# Antibody Fv substitutions against an AIG2-like domain protein

The target is a bacterial gamma-glutamylcyclotransferase AIG2-like domain-containing protein.

Target sequence: MNIVECLFSYGTLQNTSVQLETFGRKLEGHADQLLGHKLEMVEICDVDVVALSGETHHPIAVVSKDKNDFVSGVIFEITPEELAQSDEYEVNEYKRVMGEFKSGQKAWVYVQA

Starting Fv, numbered sequentially along each chain: VH: QVQLQESGPGLVKPSETLSLTCTVSGFKVEDWVWHWVRQAPGKGLEWLGVIMGDGLAYYNTPFTSRLTISVDTSKNQFSLKLSSVTAADTAVYYCAREYGRALDHWGQGTLVTVSS VL: EIVLTQSPDFQSVTPKEKVTITCRASQSVRKYLHWYQQKPDQSPKLLIKHITTLESGIPSRFSGSGSGTDFTLTINSLEAEDAATYYCQQQYRRPSTFGQGTKLEIK

Computed backbone of the complex, before any changes:
């Protein structure tokens, strides 16, 4: 496998069952904190996402006015193909951007569109 | 290198339970997603079900009352049990690995004949 | 359940010709449409995943196209070894389903 991408998850992609369903494998990851963001909740109407995750309301990272705010989660090491698959899993309320993390690492993250 | 090998009895009597095992090498069974697919003689491919490496299984609708798929991490295997078989269950049974929602590795298949 | 209908059921073909096989889904399967080749007395083999992505080790004469509900497998310049049965599969929604198959024979 060509593991060259990093993806931060603060939501259901942290669950082993979601990883197996979405990617077909369990992912390797490390805890980190997304800087300058806070979590809000958004209602997800996509029946496939709700069925897989078991939730109608999902967290969404939004840029915070307080620079000291952060979002805790896990950075996973993945392939470019897996990154494309995660884009299919995430709904239109999210966009993927490169984030900055407490560790100094850079990783992709899904934030408010 | 991922390799999958089906094993089990080739002949099963009607009304009994068909039991097959897929032995996995090259990867841990608990880290991946595994499928069973069968093919009756001269017919197409029929999806039976899937098991996640963590043990969560889903079955095709006609089989929900008769089919059990399970994982044995200590032996690095996953298994199929199909109860109350009839001649209609005569088929080649394949185990397969899912990655990226495609079945990228298949066992060689094993023919199971249901006959008195 | 998402029904996949392949066309044709059977085709007799001449080497070096271009061959197309279609797969039509009863509802959208997004990108989760895959193609398999099965030669006589062999296991199915993944050819193309996610509509267009050629699996490693598969000859470039194979290609896939389509979107949503209408998909095509193309073999450019058919070779004798391509005589096989071809299946499409969707893995968008459970239960996963296969098309009924398309058998290619060499004239």
């Amino acid at each position: 496998m060509n593991i060259v991408e990093c993806l931060f998850s603060y939501g259901t992609l942290q669950n082993t069952s979601v990883q197996l369903e979405t990617f077909g494998r369990k992912l390797e990851g490390h805890a980190d904190q997304l800087l300058g963001h806070k979590l809000e909740m958004v209602e997800i109407c996509d029946v496939d996402v709700v069925a897989l995750s078991g939730e109608t309301h999902h967290p969404i990272a939004v840029v915070s006015k307080d620079k000291n705010d952060f979002v805790s989660g896990v950075i996973f090491e993945i392939t470019p193909e897996e990154l494309a698959q995660s884009d299919e899993y995430e709904v239109n309320e999210y966009k993927r951007v490169m984030g900055e993390f407490k560790s100094g690492q850079k990783a992709w993250v899904y934030v408010q569109a | 290198q991922v390799q999958l090998q089906e094993s089990g009895p080739g002949l099963v009597k009607p009304s009994e339970t068909l039991s097959l095992t897929c032995t996995v090498s090259g990867f841990k069974v608990e880290d991946w997603v595994w499928h069973w697919v069968r093919q009756a003689p001269g017919k197409g491919l029929e999806w039976l079900g899937v098991i996640m490496g963590d043990g969560l299984a889903y079955y095709n609708t006609p089989f929900t009352s008769r089919l059990t798929i399970s994982v044995d991490t200590s032996k690095n295997q996953f298994s199929l049990k199909l109860s109350s078989v009839t001649a209609a269950d005569t088929a080649v049974y394949y185990c397969a690995r899912e990655y990226g929602r495609a079945l990228d590795h298949w066992g060689q298949g094993t023919l199971v004949t249901v006959s008195s | 359940e998402i029904v996949l209908t392949q066309s044709p059921d059977f085709q007799s073909v001449t080497p070096k010709e271009k061959v197309t096989i279609t797969c039509r889904a009863s509802q959208s399967v997004r990108k989760y449409l895959h193609w398999y080749q099965q030669k006589p007395d062999q296991s199915p083999k993944l050819l193309i995943k996610h509509i267009t992505t050629l699996e490693s080790g598969i000859p470039s004469r194979f290609s896939g196209s389509g979107s949503g509900t209408d998909f095509t497998l193309t073999i450019n310049s058919l070779e004798a070894e391509d005589a096989a049965t071809y299946y499409c599969q969707q893995q968008y929604r459970r239960p996963s389903t296969f098309g009924q198959g398309t058998k290619l024979e060499i004239k």

All structures and binding effects described here come from computation rather than measurement.

## Heavy-chain loops facing target S17 to K26

The first mutant carries heavy D54E in CDR-H2, where the aspartate hydrogen-bonds to target S17 and rests against target L20. The change is predicted to be neutral. Glutamate holds no steady target contact, while heavy D31 gains packing with target K26. The aspartate's contacts seem to count for little, and the starting design remains the current lead.

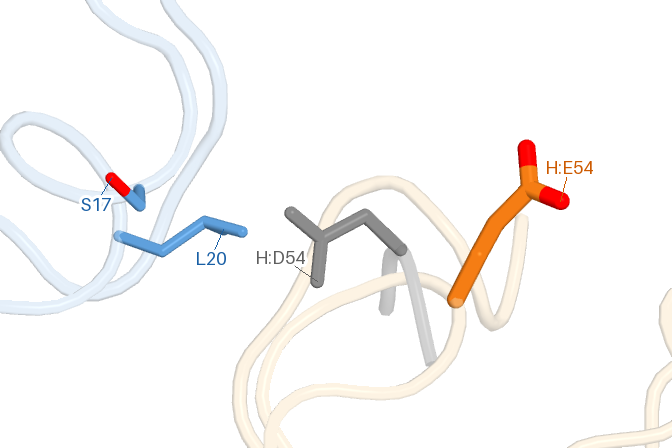
Heavy D54E beside target S17 and L20, with the old side chain gray, the new one orange and target residues blue. In every panel, a dashed line is a polar contact in that particular model; only those that persist from model to model count as bonds in the text.

Heavy R101K replaces a CDR-H3 arginine that only grazes target E21. This mutant is predicted to bind more tightly and becomes the current lead. Lysine forms a salt bridge with E21 and a hydrogen bond to its backbone, perhaps because its compact charged tip fits where arginine's broad one does not. Elsewhere, heavy D31 settles against target K26, and heavy W32 and Y99 against target M1, which may also contribute.

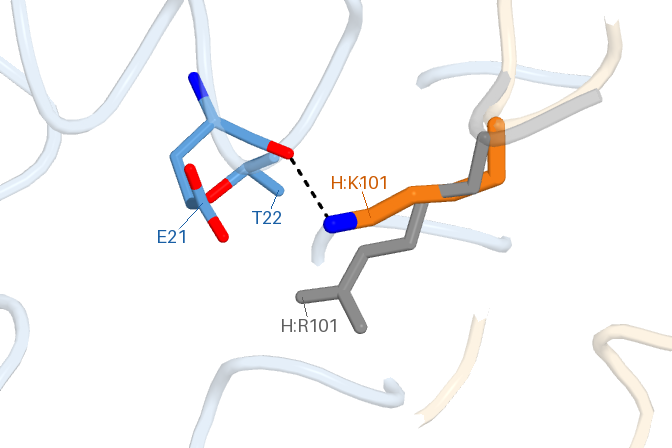
Heavy R101K with target E21 and T22.

Heavy D31G removes a CDR-H1 side chain that lies against target K26, at a position where the two backbones also share a hydrogen bond. The computed result is a loss in affinity, so aspartate stays. Glycine keeps the backbone bond but gives up the packing, and its flexibility may also loosen the loop.

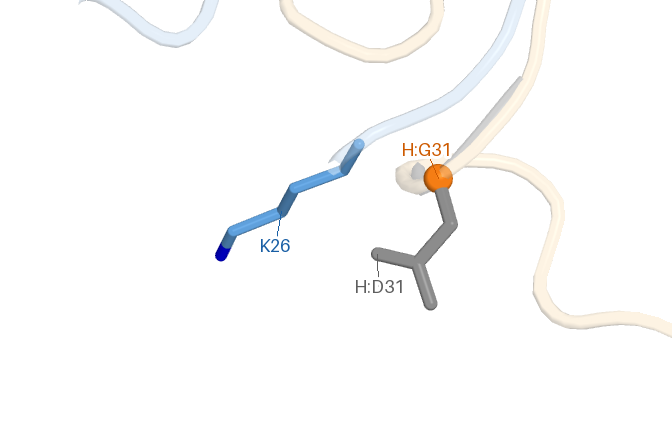
Heavy D31G with target K26.

## CDR-L3 and target E21

Light R94Y puts an aromatic ring in place of the arginine that forms a salt bridge with target E21. The modelled complex is far weaker than that of the current lead, and the substitution is dropped. Tyrosine cannot be placed reliably, so its contacts are unknown. Loss of the charge pair is the likely cost.

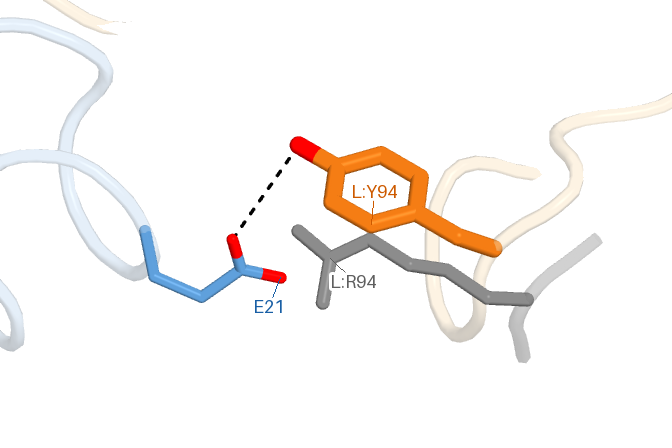
Light R94Y with target E21.

Light R94T exchanges the same salt-bridging arginine for a small polar residue. It is a large setback for predicted binding, and arginine stays. Again the modelled arrangement is too uncertain to read. With a large and a small uncharged residue both faring badly, the position probably needs a positive charge that reaches target E21.

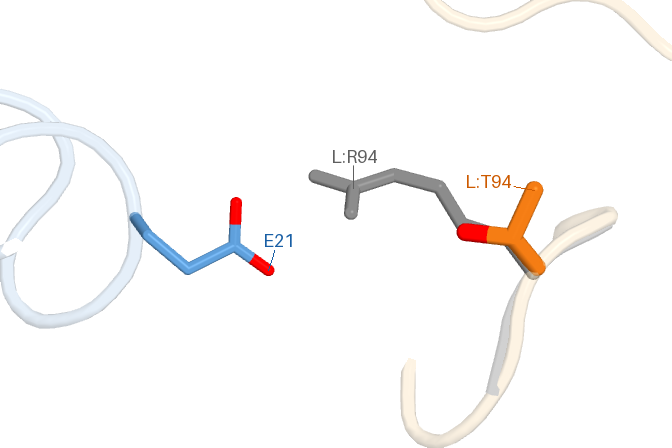
Light R94T laid onto the earlier design's pose, with target E21.

## Heavy-chain CDRs along the target's helices and loop

Heavy D54Y replaces an aspartate that, in the current lead, rests against target L20. With this substitution, engagement is expected to be impaired, and it is not kept. Tyrosine lies against both target S17 and L20, so lost contact does not explain the result. Since glutamate is tolerated here, the ring's bulk or the missing negative charge may be responsible.

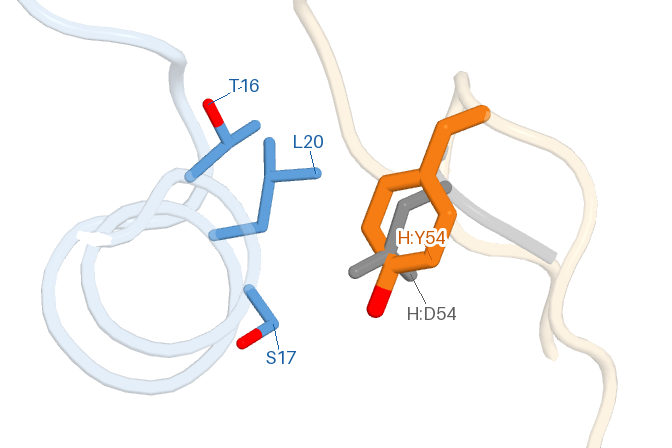
Heavy D54Y with target T16, S17 and L20.

Heavy L56K changes a CDR-H2 leucine that has no stable contact with the target. The mutant is predicted to be a better binder and becomes the current lead. Lysine makes no stable contact either, and heavy K101 loses its salt bridge with target E21, so the contacts leave the gain unexplained. A positive charge may simply suit the surroundings of this acidic site better than a hydrophobic group does.

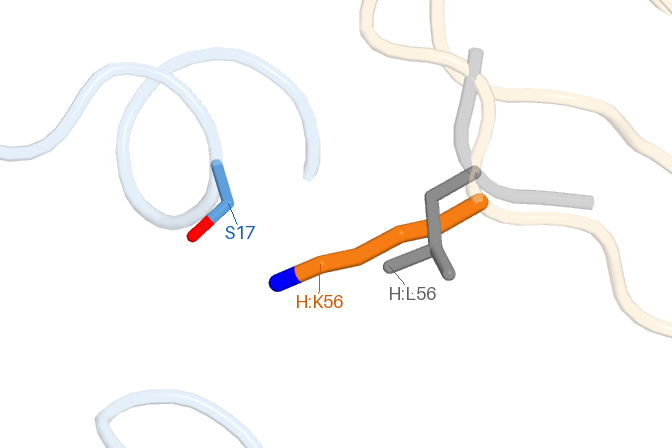
Heavy L56K with target S17.

Heavy G100L adds a side chain to a CDR-H3 glycine whose backbone hydrogen-bonds to that of target F23. Predicted binding is far tighter, making this mutant the current lead. Leucine keeps the bond and nestles against target F23, E81, E82 and Q85, probably filling space between the aromatic ring and the nonpolar stems of the polar residues. The surrounding interface gains too: heavy V33 forms a backbone hydrogen bond with target G24, light R30 a salt bridge with target E88, and light K31 a hydrogen bond to target Q85.

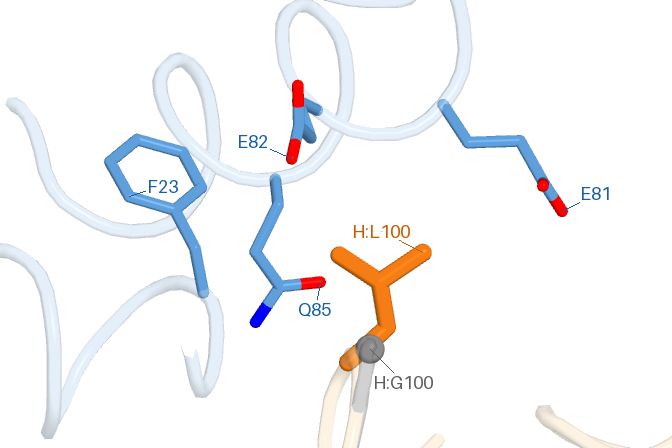
Heavy G100L with target F23, E81, E82 and Q85.

Heavy D31E lengthens the acidic residue that meets target K26 through packing and a backbone hydrogen bond. The modelled complex is about as tight as that of the current lead, which stands. Glutamate keeps both contacts, though it approaches the like charge of target E28, and light R93 loses its salt bridge with target D48. Set beside the glycine mutant, this suggests that having a side chain against K26 matters more than its exact length.

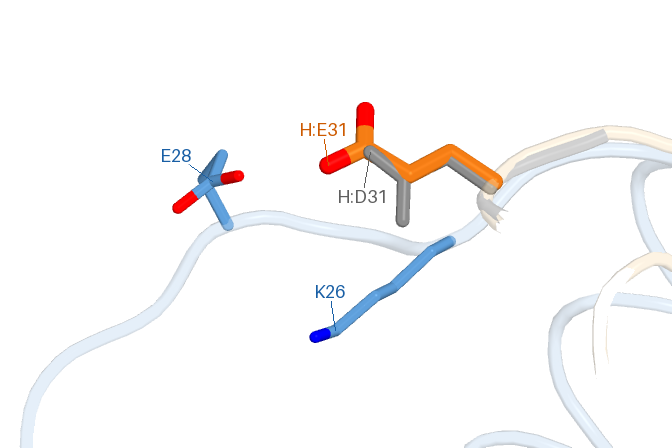
Heavy D31E with target K26 and E28.

## Positions near target E88, Q85 and L20

Light R30Y replaces the CDR-L1 arginine that forms a salt bridge with target E88. It is a neutral change for predicted binding and is not carried forward. Tyrosine leans against E88 instead, so either packing makes up for the charge pair or the pair contributes little.

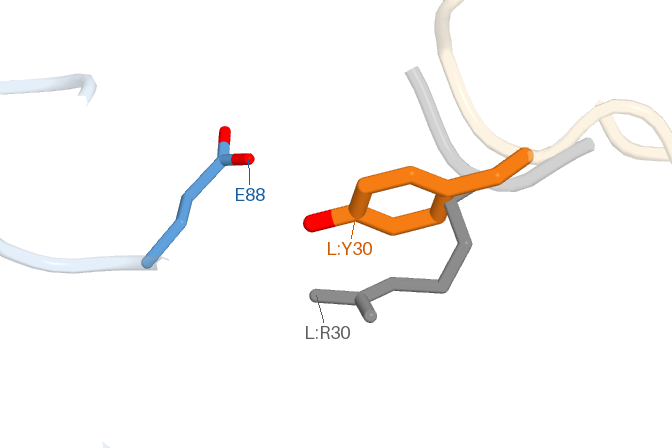
Light R30Y with target E88.

Light R30I swaps the same partner of target E88 for a branched hydrophobic residue. Engagement is expected to be preserved, and the current lead is unchanged. Isoleucine has no lasting target contact, which favors the view that this salt bridge is dispensable.

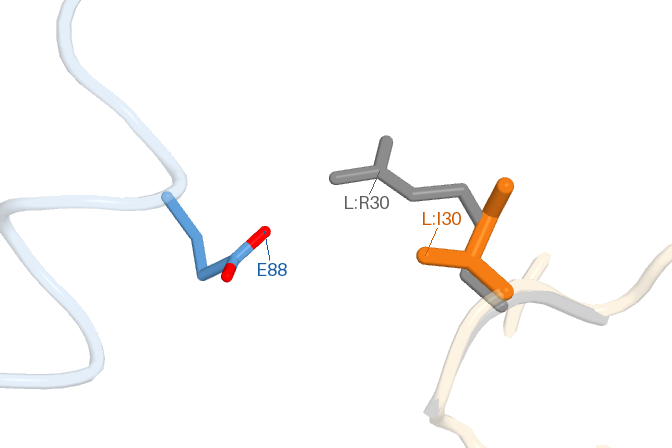
Light R30I with target E88.

Heavy E98T shortens and neutralizes a CDR-H3 glutamate that just brushes target L20 and G24. The prediction is for similar binding, so glutamate stays. Threonine brushes only G24, and heavy K101 loses its hydrogen bond to the backbone of target E21. Neither that bond nor the charge at heavy 98 appears essential.

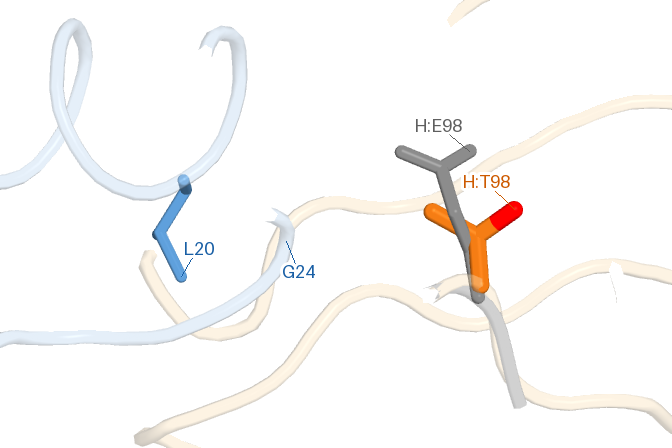
Heavy E98T with target L20 and G24.

Light R30N puts a short amide in place of the arginine paired with target E88. Computed affinity shows no real difference, and arginine is retained. Asparagine scarcely reaches E88. Aromatic, aliphatic and polar replacements all fare alike, perhaps because water competes with the salt bridge and leaves it little net value.

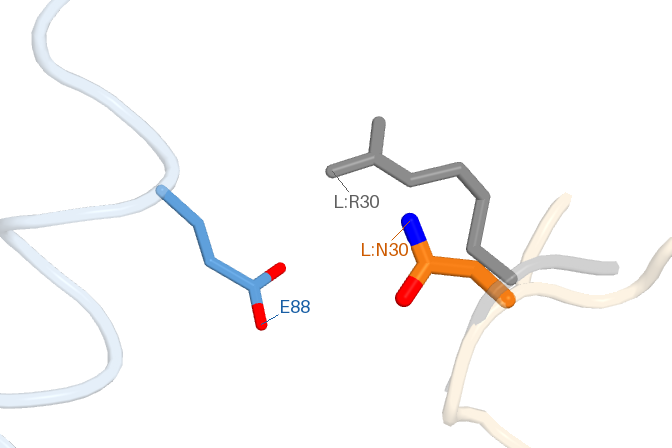
Light R30N with target E88.

Light H50N alters a CDR-L2 histidine in marginal contact with target Q85. The mutant is modelled to bind about as tightly as the current lead and is not adopted. Asparagine makes no steady target contact, suggesting that the histidine's faint one adds little.

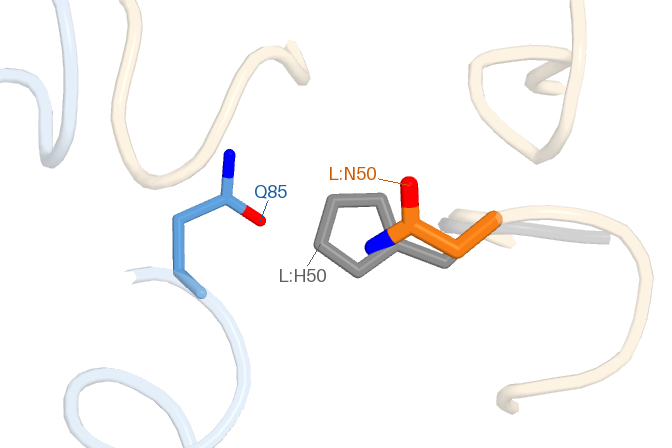
Light H50N with target Q85.

Heavy G53I places a bulky, branched residue at a CDR-H2 glycine that only skims target L20. It is a large setback for predicted binding, so glycine stays. Isoleucine still only skims L20, while heavy D54 loses its packing there and light R93 loses its salt bridge with target D48. Heavy D31 trades packing against target K26 for a salt bridge. These scattered changes suggest that isoleucine distorts the loop and shifts how the Fv sits.

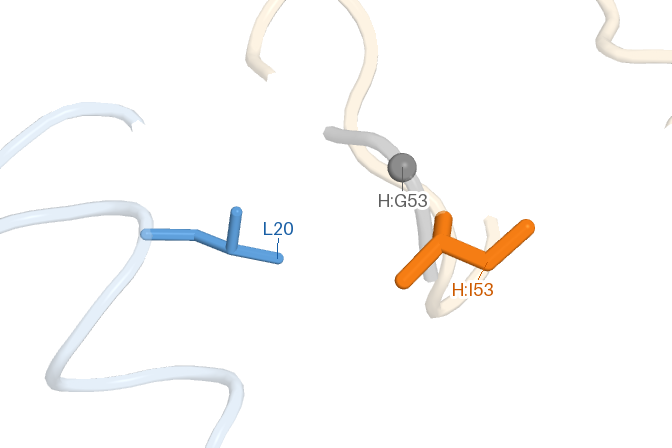
Heavy G53I with target L20.

## The interface as a whole

The best design overall carries heavy R101K, L56K and G100L. It is predicted to bind far better than the start, and its interface is modelled with confidence.

Final Fv sequence: VH: QVQLQESGPGLVKPSETLSLTCTVSGFKVEDWVWHWVRQAPGKGLEWLGVIMGDGKAYYNTPFTSRLTISVDTSKNQFSLKLSSVTAADTAVYYCAREYLKALDHWGQGTLVTVSS VL: EIVLTQSPDFQSVTPKEKVTITCRASQSVRKYLHWYQQKPDQSPKLLIKHITTLESGIPSRFSGSGSGTDFTLTINSLEAEDAATYYCQQQYRRPSTFGQGTKLEIK

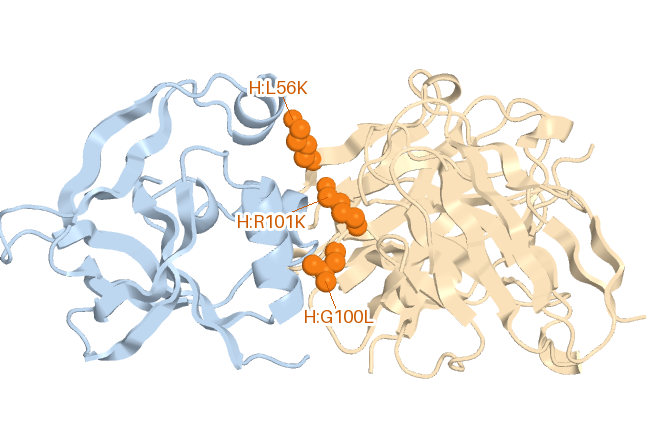
The whole final complex, with the target pale blue, the binder pale orange and the side chains that differ from the start as orange spheres.

The predictions favor a binder that pairs its backbone with the target's and supports that pairing with nonpolar packing. Heavy L100, V33 and D31 make backbone hydrogen bonds to target F23, G24 and K26, respectively. Leucine at heavy 100 brings the largest predicted gain, and heavy 31 does better with either acidic side chain than with glycine. Heavy V33 and M52 cover target L20, and heavy W32 and Y99 lie against target M1 and R25, although no mutant tests these positions.

Positive charge is favored at particular places. Light 94 calls for arginine opposite target E21, and lysine is preferred to the starting residues at heavy 101 and 56, for less certain reasons. Light K49 and R93 pair with target E81 and D48 but are not varied. Light 30, light 50 and heavy 98 tolerate the replacements tried, without predicted gain. The changes to avoid are an uncharged residue at light 94, glycine at heavy 31, tyrosine in place of an acid at heavy 54, and branched bulk in place of glycine at heavy 53.